# Side-chain swaps in a minibinder against a putative 3-methyladenine DNA glycosylase

The target was a putative bacterial 3-methyladenine DNA glycosylase.

Target sequence: MIFKKLDKSFYVRGDTVKIARELLGKYLMTDIDGKGLTGGKIVETEAYLGAIDKASHGYGNKKTERNKNLYKEGGYSYVYFIYGMYYLFNVVTGKENFADAVLIRAIEPEIGIDIMLERRNKNLKIKNKENTKRITSGPGLLTVALGINLKHNGIPICEQNILKNKGEKDGSLEIWLEDRNINIGEDLIISTPRIGVDYAAEHAKLPYRFKIKDNGWASR

Starting binder sequence: QDFSQRVFILRMILEEEGLDEELDQLEDIQDSDLSEEEKKKKFKEFMKEMKKILPDSEHFKKFAKM

A model of the two together, with the target as the first chain:
């Protein structure tokens, strides 16, 4: 089956909550460091609503060197390094100058598991396939497994955003999302408060974390 | 730094280390009907216990110094 990459029109829509829900069942794919394809089905996401959202890095339209890529139009990455320990990968959504984004919190690993395990083994003592349930079950784990770091901050994740006239070596994506015709029914989507946003006061209770019901690769 | 941020970091460390029982304990505190003040007290006790059992984790060592 030929897999269709999500195009720019998917990302530039203004309803980031809807995008975060629709990303469940899509595949997050990488081709990084010449190692080959890695990826899997997205099973857990969080929506961040930019200027109006106290949990967003772009709350109040705050613009910093750290968060500047949040303000790109939809179809770019936003990657940041938290507390000197973990890279977190976000999909930028909406129109240019809006800081809306979706955090990818977990995937069900499928493609290039051996590559993902090798990347994870450099940081963990996991040596066999019985321990793979944690390979990508966490926002700081999936980035290691997929090879994502700060080099991938602010890059295109849809083909329409590739700068073809700049003499770039490849007109290809290092990170992209695919529609593999997996539709998650509304009754199978669990909506909860986001994790780790207590600083956001009353917005900490907003139900902007989404996961596939009864999926063992998603967080509890 | 911010207490809630410390809890968030600890969660990611427990995920990385594959400590399922400890992660469940952390989540039981978060999911409880306790007041915010009581949750903070439980988290501080939990962090103290984690310090006893995660001496070889590089990320936990960095966390413990924060």
């Amino acid at each position: 089956m030929i897999f269709k990459k999500l195009d720019k029109s998917f990302y530039v829509r203004g309803d980031t909550v809807k995008i975060a829900r629709e990303l469940l069942g899509k595949y997050l794919m990488t081709d990084i460091d010449g190692k080959g394809l890695t990826g899997g089905k997205i099973v857990e996401t969080e929506a961040y609503l930019g200027a109006i959202d106290k949990a967003s890095h772009g709350y109040g339209n705050k613009k910093t060197e750290r968060n500047k890529n949040l303000y790109k139009e939809g179809g770019y990455s936003y990657v940041y390094f938290i507390y000197g320990m973990y890279y977190l990968f976000n999909v930028v959504t909406g129109k240019e100058n809006f800081a809306d984004a979706v955090l990818i919190r977990a995937i069900e690993p499928e493609i290039g598991i051996d590559i993902m395990l090798e990347r994870r083994n450099k940081n963990l003592k996991i040596k066999n396939k019985e321990n793979t349930k944690r390979i990508t079950s966490g926002p700081g784990l999936l980035t290691v497994a997929l090879g994502i770091n700060l080099k991938h901050n602010g890059i295109p994740i849809c083909e329409q955003n590739i700068l073809k006239n700049k003499g770039e070596k490849d007109g290809s994506l290092e990170i992209w999302l695919e529609d593999r015709n997996i539709n998650i029914g509304e009754d199978l989507i669990i909506s909860t408060p986001r994790i780790g946003v207590d600083y956001a006061a009353e917005h900490a209770k907003l139900p902007y974390r989404f996961k596939i019901k009864d999926n063992g690769w998603a967080s509890r | 730094q911010d207490f809630s941020q410390r809890v968030f970091i600890l969660r990611m460390i427990l995920e990385e280390e594959g400590l399922d029982e400890e992660l469940d304990q952390l989540e039981d505190i978060q999911d409880s009907d306790l007041s915010e003040e009581e949750k903070k007290k439980k988290f501080k006790e939990f962090m103290k216990e984690m310090k006893k059992i995660l001496p070889d984790s590089e990320h936990f060592k960095k966390f413990a110094k924060m």

All structures and changes in binding described here came from prediction, and none from measurement.

(1) The first round applied E16K/E27A to the starting binder, and the predicted effect was strongly negative. In binder helix 1, E16 had hydrogen-bonded to target Y86 and lain against L124 and L141. Lysine stayed beside Y86 but left both leucines for target M85 and N123, and the binder shifted. In helix 2, A27 still touched target R220 but could not keep the salt bridge. Either loss could have contributed, and neither swap was kept.

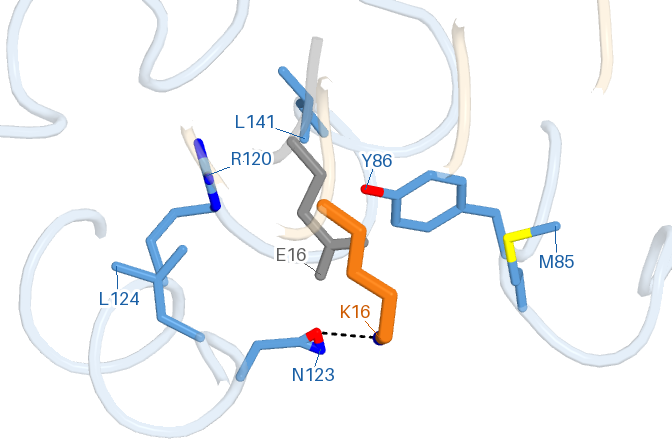
E16K is shown with the old side chain in gray, the new one in orange, and target residues including M85, Y86, N123 and L141 in blue. Dashes in these pictures mark polar contacts in a single prediction; the description keeps to bonds found in a majority of the models.

(2) With E16G/D20A, the binder was predicted to bind much more weakly. Glycine offered a backbone hydrogen bond to target R120 but no side chain to meet Y86, L124 and L141, while alanine removed the salt bridge from helix 2 to target R134. Glycine may also have loosened helix 1. The parent sequence was unchanged.

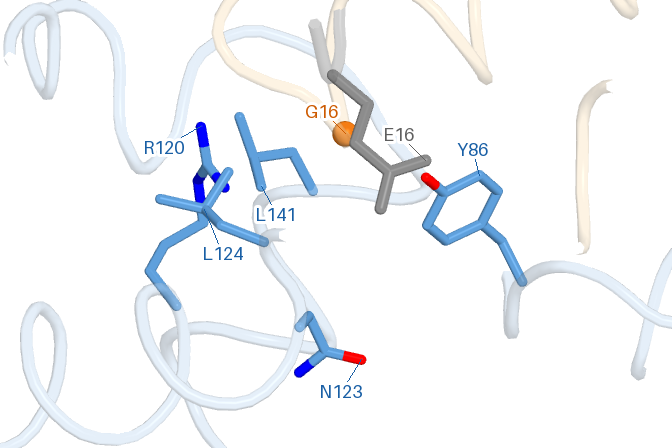
E16G is shown among target Y86, R120, L124 and L141.

(3) E15Y/D31Q was computed to be unfavorable. Binder E15, in helix 1, had only grazed the target, whereas tyrosine rested against its R134, S137, S219 and R220. However, Q31 gave up a salt bridge to target R220, and the backbone of binder M12 and I13 lost its hydrogen bonds to target Y86. The added packing apparently did not make up for these losses, and the pair was dropped.

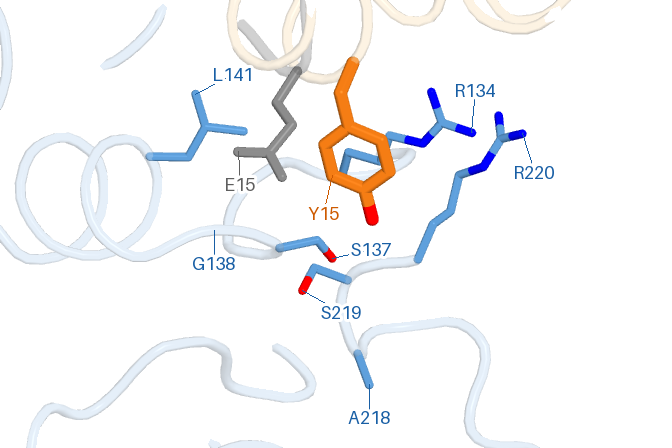
E15Y is shown beside target R134, S137, S219 and R220.

(4) R11M/E17I made the design far less likely to bind, by the model, and was discarded. In helix 1, R11 had leaned on target I195, while E17 had no steady partner. The variant could not be placed reliably on the target, so its contacts offered no explanation.

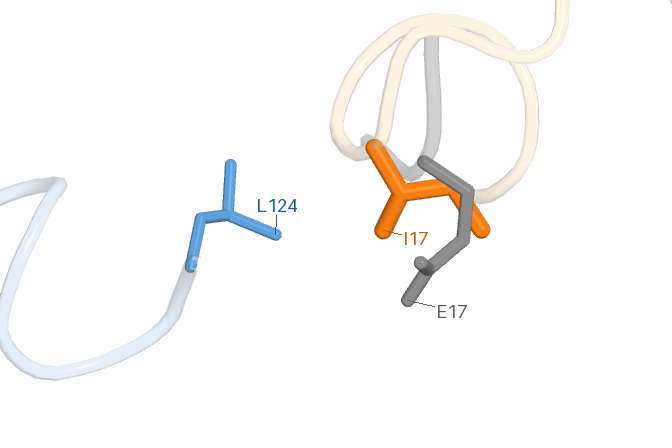
E17I is shown near target L124, with the variant laid onto the earlier design's pose.

(5) The predicted effect of E16F/D28T was negative. Phenylalanine found hydrophobic company in target Y86, L141 and V144, but could not reproduce the glutamate's hydrogen bond to Y86. Threonine in helix 2 lost the salt bridge to target R220, and the binder moved. Nonpolar contact seemed an inadequate replacement for these polar links, and the parent sequence stood.

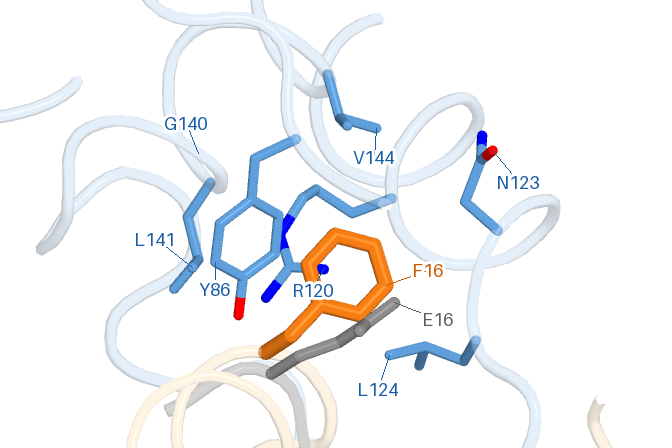
E16F is shown with target Y86, R120, N123, L141 and V144.

(6) Q5M/I9K was computed to be highly unfavorable and was not retained. Early in helix 1, Q5 had hydrogen-bonded to target Y83, and I9 had covered target Y83 and M85. No dependable binding arrangement emerged for the variant. A charged lysine would plausibly suit that hydrophobic patch poorly, although its effect could not be separated from that of Q5M.

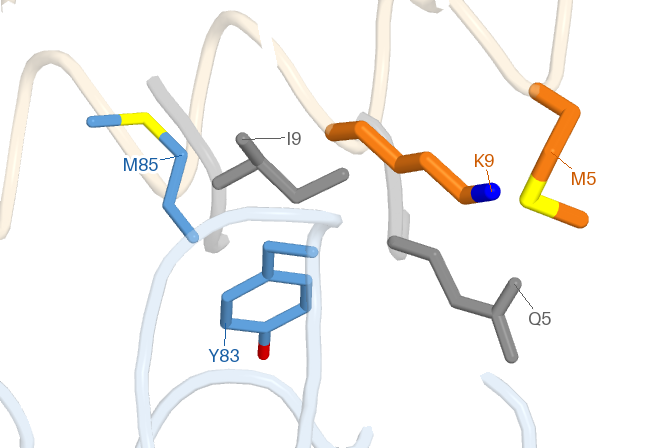
Q5M and I9K are shown with target Y83 and M85.

(7) Much weaker binding was predicted for M12S/E27H. Serine still touched target Y86, but the backbone hydrogen bonds from binder positions 12 and 13 to that tyrosine disappeared. Histidine scarcely reached target R220, with which E27 had formed a salt bridge. The swaps probably weakened the hold of both helices, and they were set aside.

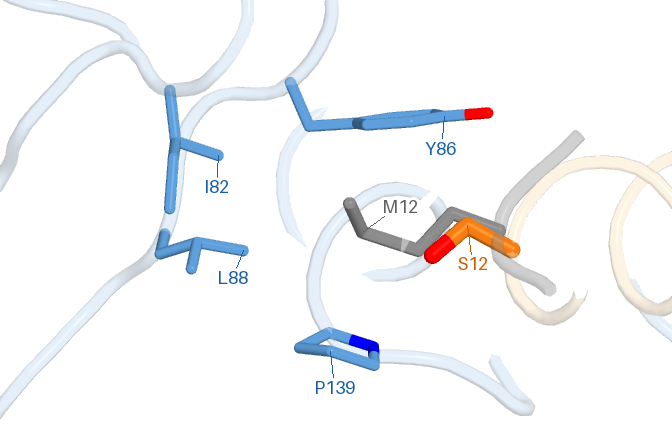
M12S is shown among target I82, Y86, L88 and P139.

(8) For R11K/E17I, the predicted effect was strongly negative, leaving the parent sequence in place. Lysine preserved the charge of binder R11, which had contacted target I195, yet the model could not settle on a placement. As in round 4, the cause could have been the loss of arginine, the isoleucine at the previously unengaged position 17, or both.

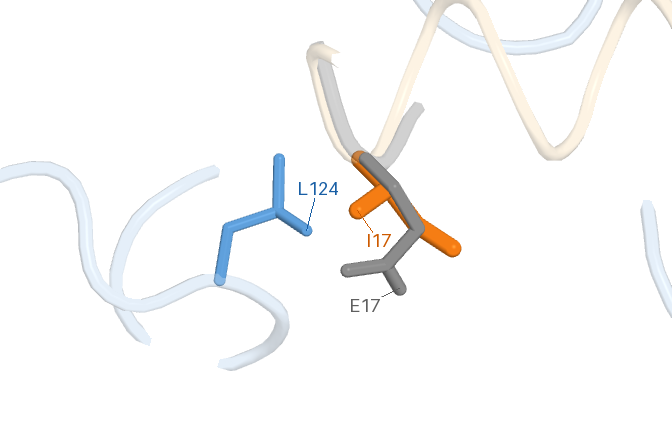
E17I is shown beside target L124, with this variant superimposed on the earlier design's pose.

(9) I9A/D24N was predicted to bind more tightly. The smaller alanine kept contact with target Y83 and released M85, which binder I13 took up one helical turn away. Asparagine lost the salt bridge to target R220 and only brushed it. Helix 1 may have fitted the target loop more comfortably with less bulk at position 9, but neither swap was tested alone. Both entered the parent sequence.

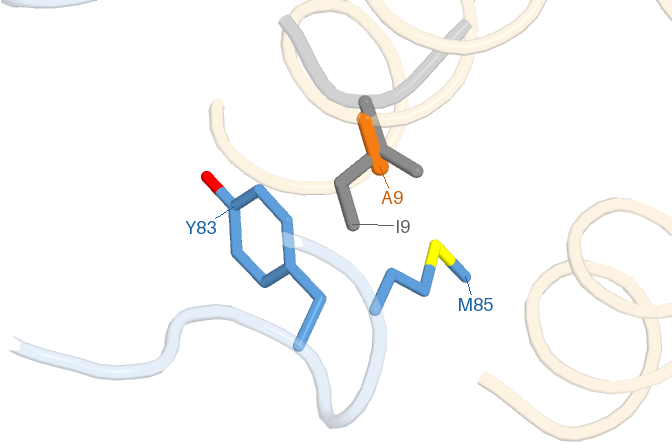
I9A is shown against target Y83 and M85.

(10) By the model, Q5E/E15R was far less likely to bind than the new parent sequence. Binder position 5 lost its contact with target Y83, while R15 reached target I195 and the backbone of R220. The binder shifted, parting its F8 from target I195 and breaking the backbone hydrogen bond from its M12 to target Y86. The new contacts seemed to come at the expense of the seating of helix 1, and the swaps were rejected.

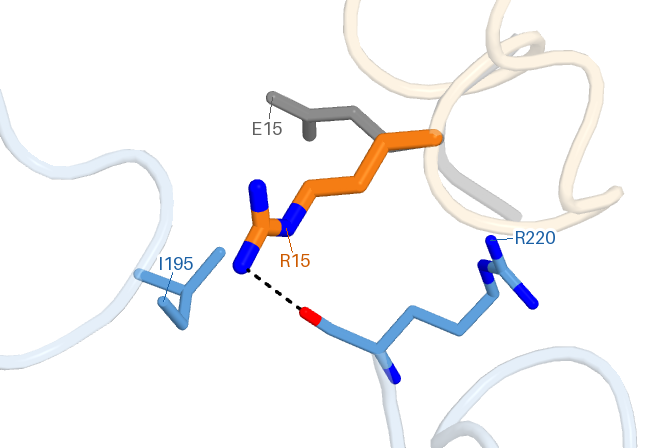
E15R is shown with target I195 and R220, with the old binder laid onto the new pose.

(11) E15F/E16Q had a strongly negative predicted effect and was not carried forward. Binder E15 had made only glancing contacts, but E16 had engaged target Y86, R120, L124 and L141. Glutamine has a similar shape without the charge, which might have mattered, as might the bulky phenylalanine next door. The modelled complex was too uncertain to distinguish these possibilities.

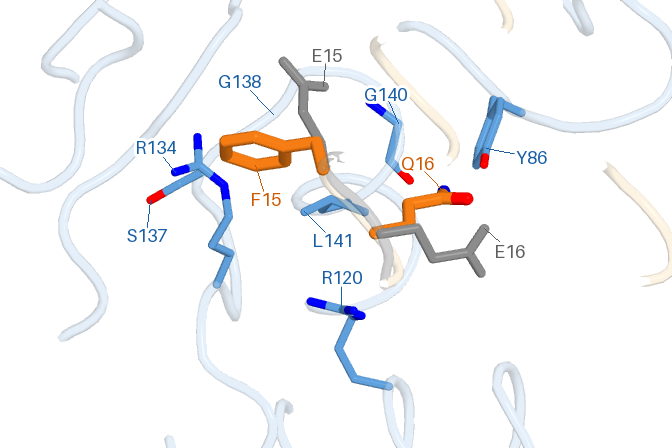
E15F and E16Q are shown near target Y86, R120, R134 and L141, with the variant laid onto the earlier design's pose.

(12) D20S/K62H was computed to be very unfavorable. In helix 4, histidine stayed against target M85 and hydrogen-bonded to the backbone of target Y83, where lysine had used G84. The short, neutral serine lost the salt bridge to target R134. That loss, shared with round 2, was the likelier cause, though it was never isolated. The parent sequence was retained.

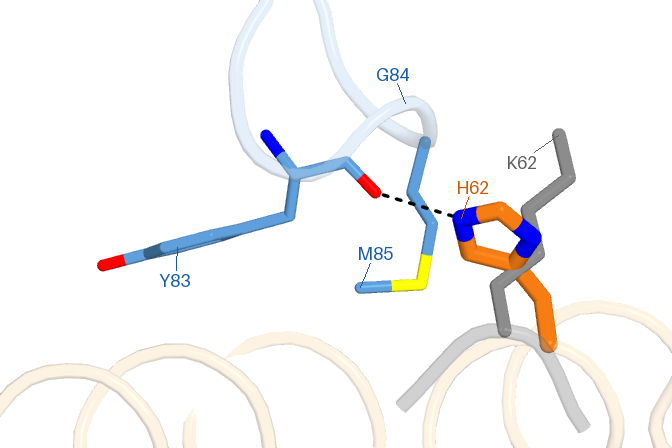
K62H is shown beside target Y83, G84 and M85.

(13) The E16L/F63L variant was predicted to bind far more weakly and was dropped. Leucine could not supply the side-chain hydrogen bond from binder E16 to target Y86. F63, in helix 4, had hardly touched target M85, so any effect there may have come through the binder's own fold. Without a reliable placement, both explanations remained tentative.

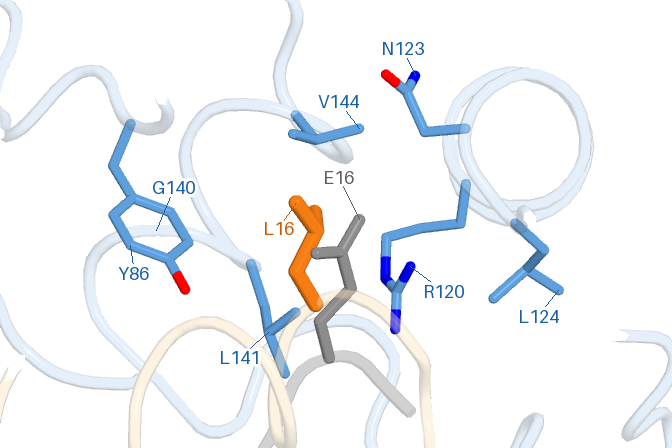
E16L is shown among target Y86, R120, L124 and L141.

(14) F8Y/K62I was computed to be favorable. In helix 1, tyrosine kept the ring's contacts with target Y83, I195 and G196, left I82, and added a hydrogen bond to D198, as did binder S4. Isoleucine gave up the bond to the backbone of target G84 but remained against M85. A hydroxyl near an aspartate and a nonpolar side chain near a methionine were both plausible gains, and the two swaps joined the parent sequence.

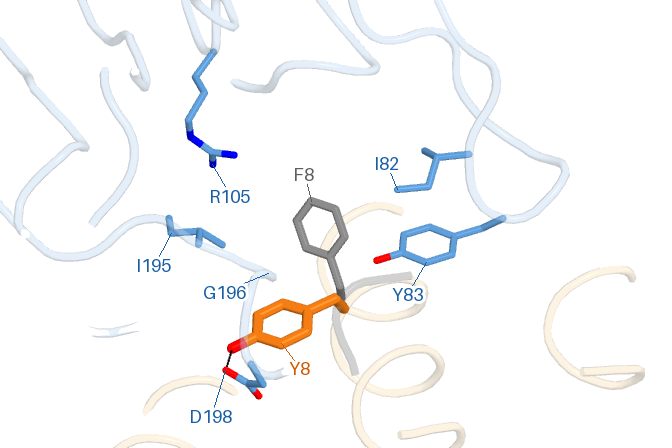
F8Y is shown with target Y83, I195, G196 and D198.

(15) With R11N/D20E, the predicted effect was strongly negative. Glutamate preserved the salt bridge to target R134, but the short asparagine no longer reached target I195. Binder Y8 also stopped resting against target D198, while gaining a hydrogen bond to R105. Together with rounds 4 and 8, this suggested a need for arginine at position 11, although the longer acid at 20 could also have fitted poorly. Neither swap was adopted.

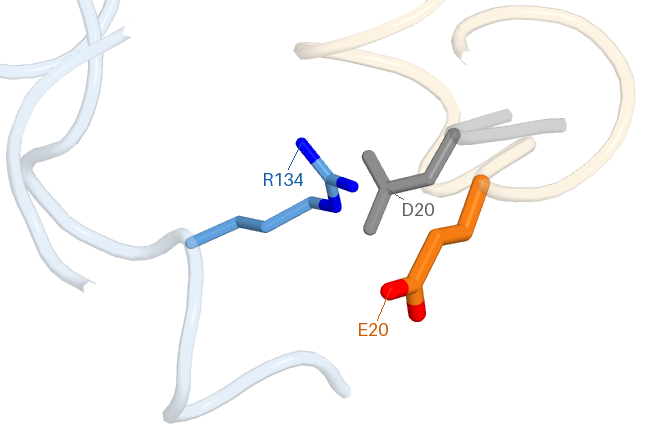
D20E is shown next to target R134.

(16) E17W/E27I made the design more likely to bind, by the model. Where binder E17 had lacked a steady contact, the broad tryptophan ring lay against target L124. Isoleucine stayed against target R220 without the former salt bridge, and binder D31 lost its bridge to that arginine too. New hydrophobic contact may have outweighed these probably solvent-exposed charge pairs. Both swaps were carried forward.

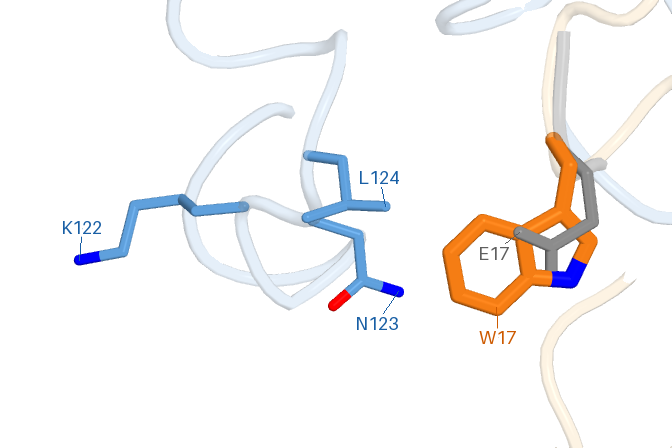
E17W is shown beside target K122, N123 and L124.

(17) L23A/H59Q was computed to be highly unfavorable and was not kept. In helix 4, H59 had rested on target M85 and Y86 and hydrogen-bonded to the M85 backbone, whereas L23 in helix 2 had only skimmed target R134. The variant had no trustworthy placement, so lost histidine contacts and poorer packing within the binder were both possible causes.

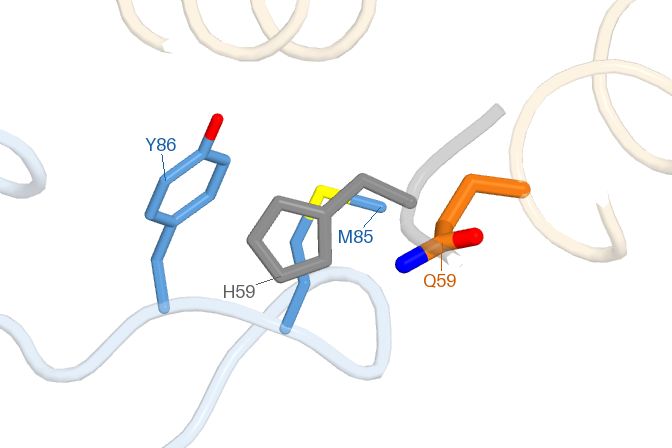
H59Q is shown with target M85 and Y86.

The best design was that of round 16, carrying F8Y/I9A/E17W/D24N/E27I/K62I. It was predicted to bind much more tightly than the starting binder, with a confidently modelled interface.

Final binder sequence: QDFSQRVYALRMILEEWGLDEELNQLIDIQDSDLSEEEKKKKFKEFMKEMKKILPDSEHFKIFAKM

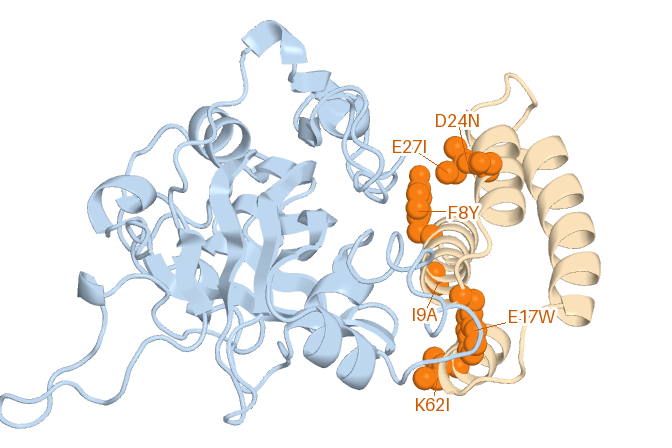
The whole final complex is shown with the target in pale blue, the binder in pale orange, and side chains that differ from the start as orange spheres.

The predictions favored a binder whose first helix lay closely along target Y83, M85 and Y86. That arrangement used glutamine at binder position 5, a small alanine at 9, and hydrophobic M12 and I13, whose backbone hydrogen-bonded to target Y86. At one end, binder Y8 covered target I195, G196 and D198, with binder S4 hydrogen-bonding to D198. At the other, binder E16 bonded to target Y86 and rested on L141, while binder W17 met target L124. From helix 4, H59 and a nonpolar I62 flanked target M85.

Helix 2 faced two target arginines. The favored designs kept binder D20 paired with target R134 and binder D28 with target R220, but accepted neutral residues at 24 and 27, and in the final model N24 hydrogen-bonded to R220. Because swaps always came in pairs, these individual preferences remained inferences. The predictions argued most consistently against replacing binder E16, R11 or D20 and against large side chains at 15, and, on thinner evidence, against replacing Q5, placing lysine at 9, shortening M12 or losing H59.